User: The target is a Roadblock/LAMTOR2 domain-containing protein from Nitrososphaerota.

Target sequence: MIKTFLKVPPLPNMDYKNLIDTIMGLDENIRYATICDMDSNQVETRHREGVTNYLSDDETKESLDHAVSSWKSRAKLSNKIGKGKYVLAVYEKLRRVTVPLENDHLLLVTIDNQGGQSEIMDKIMNQIYGDYTQY

Starting nanobody, numbered sequentially: QLQLQESGPGLVKPSETLSLTCTVSGGPVLAFLFFGSWIRQPPGKGLEWIGHINHSRSTYYNPSLKNRVTISVDTSKNQFSLKLSSVTAADTAVYYCARIPREDYEIDSRGQGTLVTVSS

Computed backbone of the complex, before any changes:
């Protein structure tokens, strides 16, 4: 109804630093967070102090390429089943979550296998989507 | 479900400051994918955007109003607020608070609106 009236200039900068700092503070079991564009170029990254990544920089880039490609394919289903909200991959040593963001960016978060799964997902997704949906 | 409710005085004298508060329930007042926004509709006219506040508290104001507008947030009360200074009769309007998605700018949620009249 007011779609065409309410034109807002594009924001000059997305505050990915604020988002990533917020994400890292949500739960002590969050190890690493990064935001990349849809060419897998990382724009903001944070590591929890004292926590070493299991993956090398090259392995991380390859993993992001795969996640980006998968999310491009997943987006093709949006007109039938709605926008994808997140993907959770559970490994023996950690959990990995990817969440599509605005302007064709992707958030990736790695999480220790400690702590509640639904609880951590709720914290992350409520911060992004701004409602108390339970995940 | 997410709900927004405007509150504040319905009558403001010329030259004074219009002050409104939006109370958000069903979700946090700030979220990455949405702006908190104020819009208004003067009698017999279309909707006019006043300003936005984002998840990091950065504000963006309509240039025609920007010297008179302040938008702020109180996360402890889950509220965001509008102050519009030096009002005249031209500021009489129905005021709405809203959540607007960053990507497509369609209103996701808005309040029912509150009429503010500027009159002596």
């Amino acid at each position: 109804m007011i779609k065409t009236f309410l034109k807002v200039p594009p924001l000059p900068n997305m505050d990915y630093k604020n988002l990533i700092d917020t994400i890292m503070g949500l739960d002590e079991n969050i190890r690493y967070a990064t935001i990349c564009d849809m060419d897998s170029n990382q724009v903001e990254t944070r590591h929890r102090e004292g926590v070493t990544n299991y993956l090398s920089d090259d392995e991380t880039k390859e993993s992001l390429d795969h996640a980006v490609s998968s999310w491009k394919s997943r987006a093709k289903l949006s007109n039938k089943i709605g926008k994808g909200k997140y993907v959770l991959a559970v490994y023996e040593k950690l959990r990995r979550v990817t969440v599509p963001l605005e302007n064709d960016h992707l958030l990736l978060v790695t999480i220790d296998n400690q702590g509640g799964q639904s609880e951590i997902m709720d914290k992350i997704m409520n911060q992004i989507y701004g409602d108390y949906t339970q995940y | 479900q997410l709900q927004l409710q405007e509150s504040g005085p319905g009558l403001v004298k010329p030259s004074e400051t219009l002050s409104l508060t939006c109370t958000v329930s069903g979700g946090p007042v700030l979220a990455f994918l949405f702006f908190g926004s104020w819009i208004r509709q003067p009698p017999g006219k279309g909707l006019e955007w006043i300003g936005h506040i984002n998840h990091s508290r950065s504000t963006y104001y309509n240039p025609s109003l920007k010297n008179r507008v302040t938008i702020s947030v109180d996360t402890s009360k889950n509220q965001f607020s509008l102050k519009l200074s030096s009002v005249t009769a031209a500021d009489t309007a129905v005021y709405y608070c809203a959540r607007i998605p960053r990507e497509d700018y369609e209103i996701d949620s808005r309040g029912q609106g509150t009429l503010v009249t500027v009159s002596s």

Reply: Every structure and outcome here reflects how a predictive model sees the interface, not a laboratory measurement.

User: What does F32Y/I100L/E106Y do to the nanobody?

Reply: In CDR1, F32 rests against target Y16, L19 and L101. In CDR3, I100 grazes target L6 and E106 has no steady partner. Predicted affinity is about the same, so the starting design remains the parent. Y32 hydrogen-bonds to target E102, while L100 and Y106 meet target L6 and K3. The edits may be individually neutral or may offset each other.

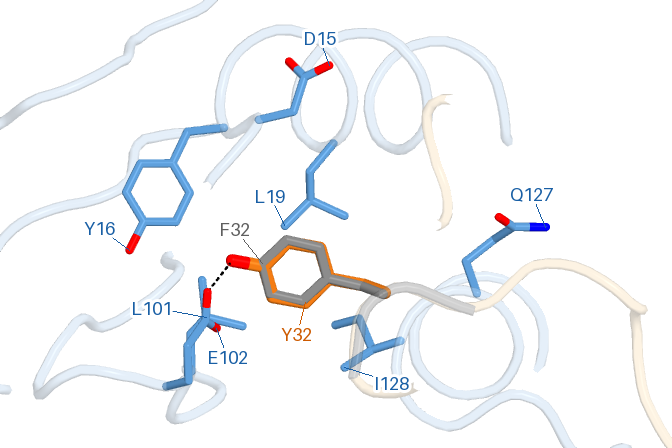
F32Y near target L19, L101 and E102, with the old side chain gray, the new one orange and target residues blue. Only one of the repeated predictions is pictured each time, with dashes for its possible hydrogen bonds; the text follows the consensus of the predictions, so the two can differ.

User: What about G27H?

Reply: G27, in CDR1, brushes the target loop G130, D131 and Y132. The edit is predicted to diminish binding and is not kept. The mutant cannot be placed reliably on the target, so crowding by the new ring is only a guess.

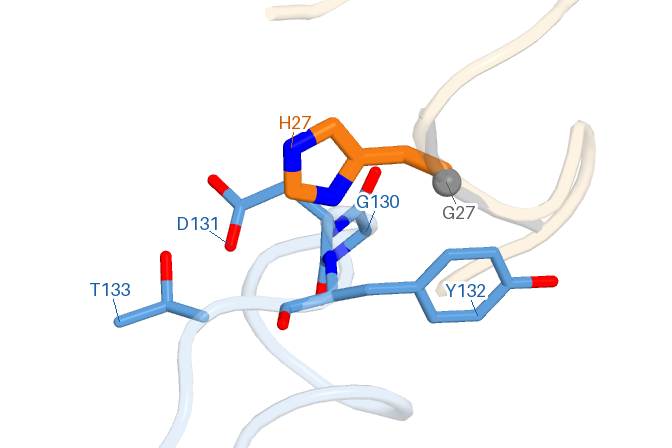
G27H laid onto the parent's pose, beside target G130, D131 and Y132.

User: And H55F, in CDR2?

Reply: H55 touches target D15 and N18 and hydrogen-bonds to the D15 backbone. The edit is strongly favored by the calculation, and this mutant becomes the parent. F55 lies against L19 and T22 on a target helix, and binder S56 gains a hydrogen bond to target N18. Covering that patch with a nonpolar ring probably outweighs the lost histidine bond.

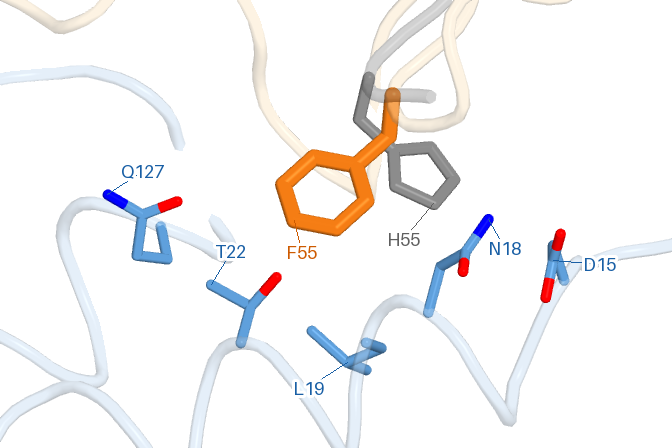
H55F with target D15, N18, L19 and T22.

User: How does I107L fare?

Reply: I107, in CDR3, only skims target I2. Predicted binding is essentially unchanged, and the parent stays. Leucine makes the same faint contact, suggesting that this spot hardly distinguishes the two isomers.

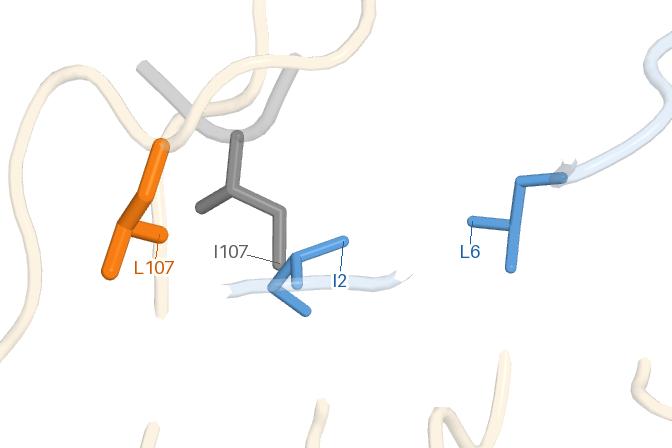
I107L near target I2 and L6.

User: What happens with P28L/R102V/E103D?

Reply: P28, in CDR1, contacts target G130 and Y132. In CDR3, R102 grazes target L11, while E103 forms a salt bridge with target K83 and also contacts target E102 and N103. The combination is predicted to boost binding, and all three edits carry forward. L28 reaches target N126 and makes a backbone hydrogen bond with target G130, plausibly through the amide hydrogen that proline lacks. V102 meets target M14 and E102, and D103 lacks the salt bridge. This mutant alone cannot show which edit helps.

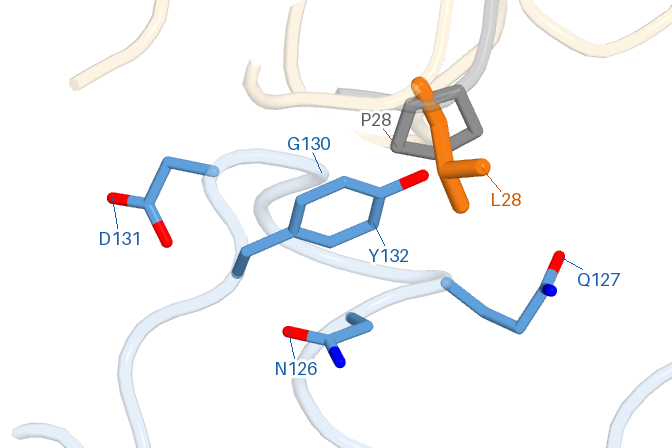
P28L with target N126, G130 and Y132.

User: What does A31K do?

Reply: A31, in CDR1, sits against target Y129. Predicted affinity is far lower, so alanine stays. No trustworthy pose emerges, but a long, charged side chain may not fit where a methyl group meets the target.

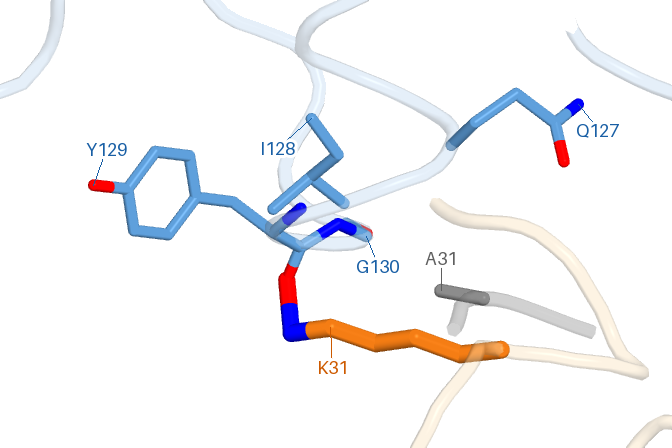
A31K near target I128, Y129 and G130.

User: And L28H/F32W/L33W, all in CDR1?

Reply: L28 touches target N126, G130 and Y132. F32 nestles among target M14, Y16, L19, L101 and I128, and L33 against target L101, I128 and Y129. All three also make backbone hydrogen bonds to the target. The set is computed to be highly unfavorable and is dropped. The mutant's placement is uncertain. Bulkier rings might disrupt the backbone pairing, though no single edit can be blamed.

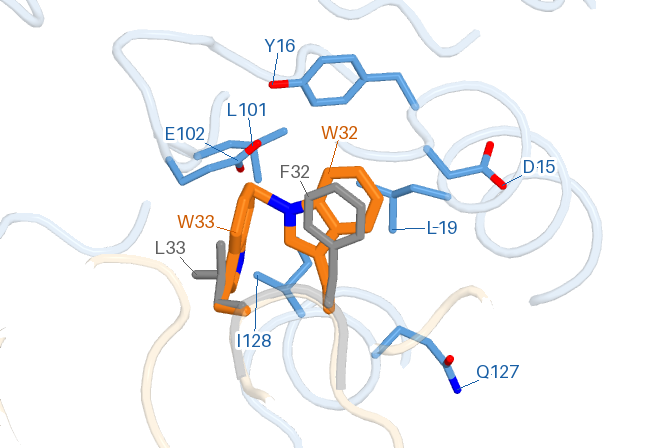
F32W and L33W laid onto the parent's pose, near target L19, L101 and I128.

User: What if L28P restores the proline?

Reply: L28 has its contact with target N126 and its backbone bond to target G130. The reversal is disfavored by the calculation, so leucine remains. Proline still touches target G130 and Y132 but loses both of those interactions, which likely explains leucine's advantage.

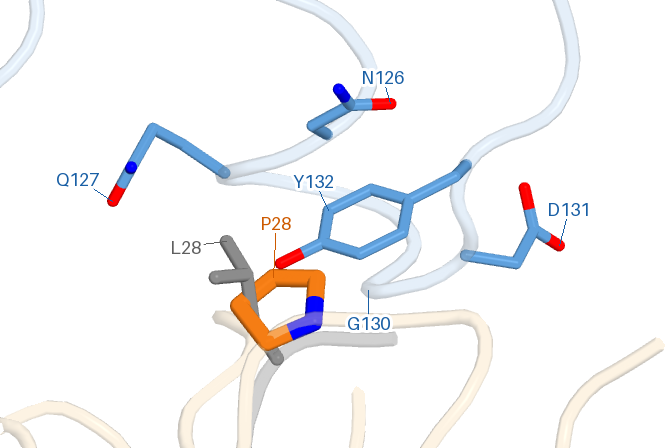
L28P beside target N126, G130 and Y132.

User: How about G27R?

Reply: G27 lightly contacts target G130, D131 and Y132. Arginine is predicted to diminish binding sharply, and the parent stands. R27 lies against target G130 and D131, while binder L2 loses target D131 and binder I107 loses target I2. Taken with G27H, this suggests the position needs glycine's small size or backbone freedom.

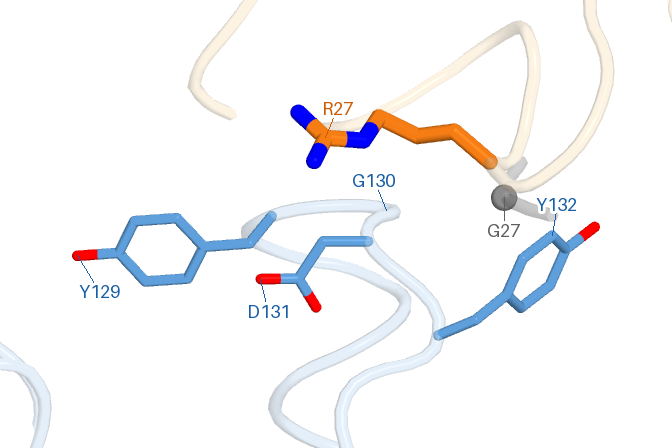
G27R with target G130, D131 and Y132.

User: What about going back with V102R?

Reply: Binder V102 touches target M14 and E102. The edit is computed to be roughly neutral, so valine stays. Arginine keeps the M14 contact, and binder D103 gains a salt bridge to target K83. Valine therefore seems to have added little to the earlier triple edit.

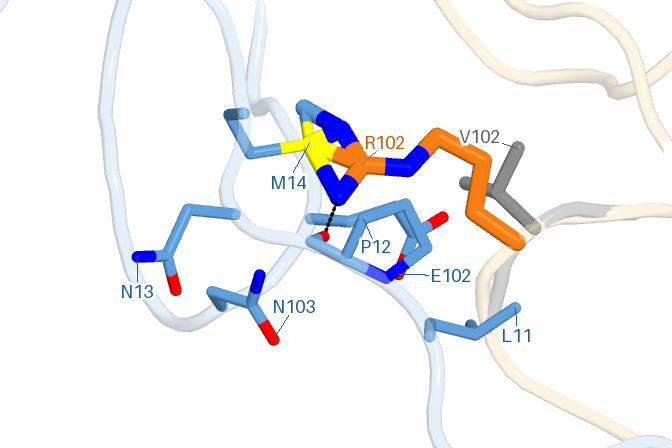
V102R near target L11, M14 and E102.

User: What does F32I do?

Reply: F32 occupies the site lined by target M14, Y16, L19, L101 and I128. With isoleucine, predicted affinity is lower, and the edit is set aside. The backbone bonds to target Q127 and I128 survive, but contact with Y16 and L101 disappears. A shorter, branched side chain probably cannot span the site as a ring does.

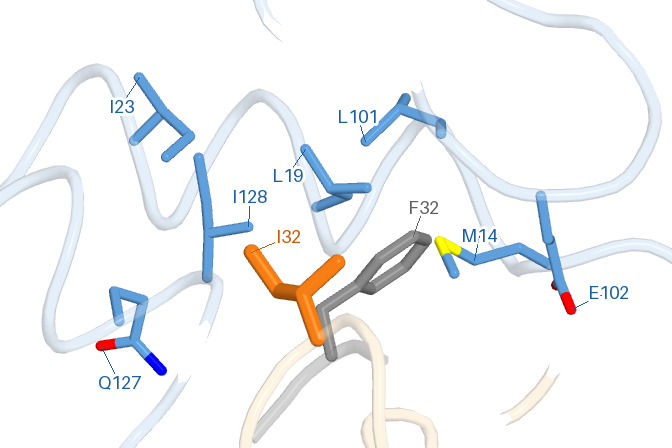
F32I among target M14, L19, L101 and I128.

User: And S56A/D103L/Y105F?

Reply: S56, in CDR2, hydrogen-bonds to target D15 and N18. In CDR3, D103 touches target E102 and Y105 touches target K3. This mutant is heavily disfavored by the calculation, leaving the parent in place. A56 touches target D15 without those bonds, L103 meets target E102 and N103, and F105 shifts to target L11. Removing polar groups beside polar partners may be the cost, but the edits' effects cannot be separated.

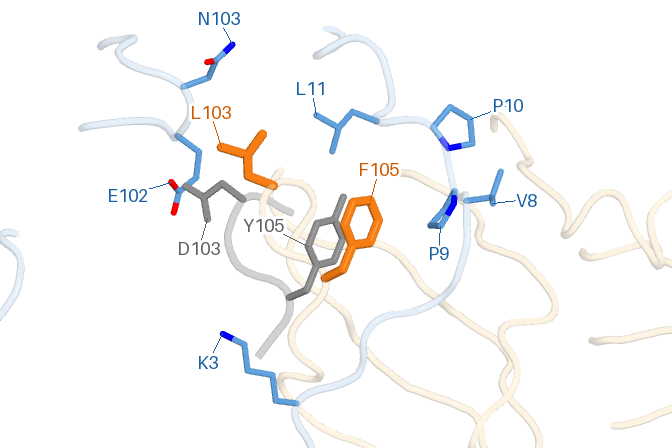
Y105F and D103L with target K3, L11, E102 and N103.

User: What about F32Y by itself?

Reply: F32 contacts the largely nonpolar site that includes target L19, L101 and I128. Tyrosine is computed to be favorable, making this mutant the parent. It keeps those contacts and the backbone bonds, and adds a hydrogen bond to target E102, the likely source of the gain. In the first mutant, the accompanying edits or the different parent may have masked this benefit.

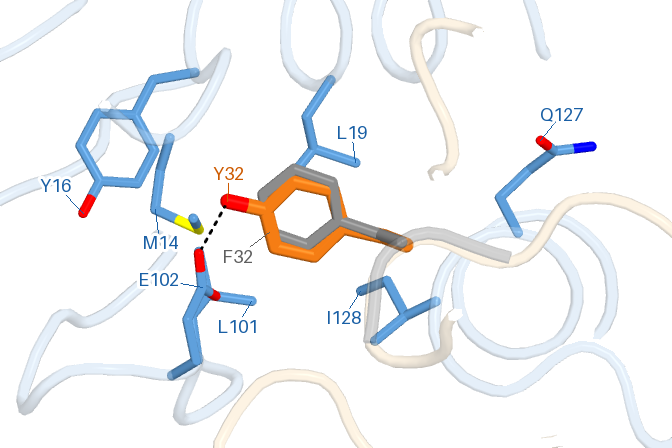
F32Y among target L19, L101, E102 and I128.

User: How does S56E fare?

Reply: In this parent, S56 hydrogen-bonds to target N18. Predicted affinity is much lower with glutamate, so serine is retained. E56 touches target D15 and N18 and bonds to the D15 backbone, but the N18 bond is gone. That loss, or a negative charge placed beside the acidic D15, could explain the drop.

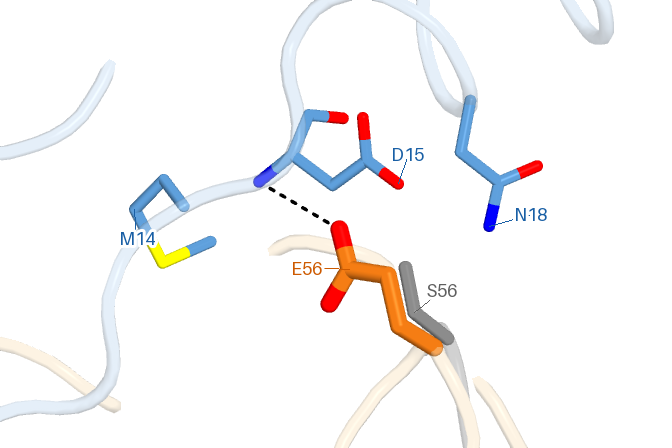
S56E beside target M14, D15 and N18.

User: And L33W alone?

Reply: L33 lies against target L101, I128 and Y129, with a backbone bond to I128. The edit is predicted to diminish binding and is not adopted. Tryptophan keeps that bond and adds one to the backbone of target P100, but no longer packs against I128, and binder D103 loses target E102. The large ring seems to fit less well despite its extra bond.

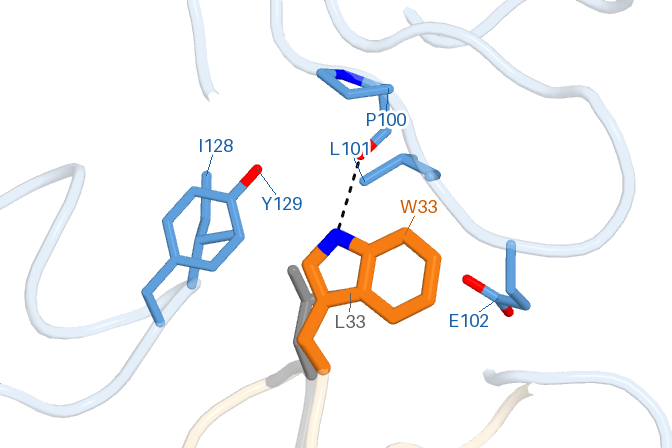
L33W with target P100, L101, I128 and Y129.

User: Which design is best overall?

Reply: The nanobody carrying P28L/F32Y/H55F/R102V/E103D, whose predicted affinity is far higher than the starting design's and whose interface is modelled with confidence.

Its sequence: QLQLQESGPGLVKPSETLSLTCTVSGGLVLAYLFFGSWIRQPPGKGLEWIGHINFSRSTYYNPSLKNRVTISVDTSKNQFSLKLSSVTAADTAVYYCARIPVDDYEIDSRGQGTLVTVSS

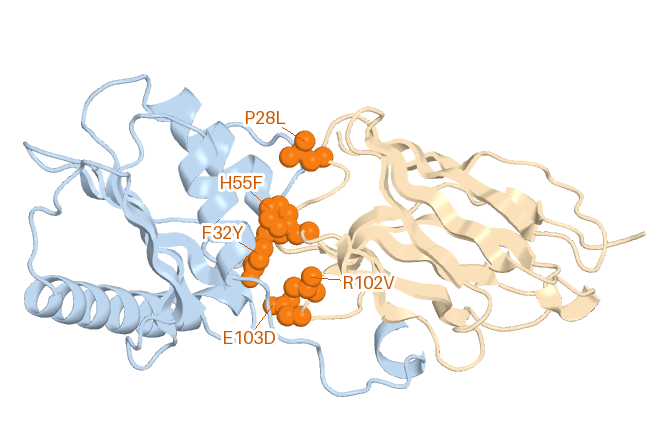
The final complex, with the target pale blue, the binder pale orange and side chains that differ from the start as orange spheres.

User: What does this target want from a binder?

Reply: The predictions favor a CDR1 whose backbone pairs with target Q127, I128 and G130. Within that loop they prefer leucine to proline at 28, leucine to tryptophan at 33, and a tyrosine at 32 that covers target L19 and L101 while bonding to target E102. In CDR2, they favor a nonpolar ring at 55 against target L19 and T22, and a small hydrogen-bonding serine at 56 beside target N18.

CDR3 appears more tolerant at 102, which accepts valine or arginine, and at 107, which accepts isoleucine or leucine. The calculations argue against bulky replacements for binder G27, lysine at 31, a branched aliphatic side chain at 32 and an acidic one at 56.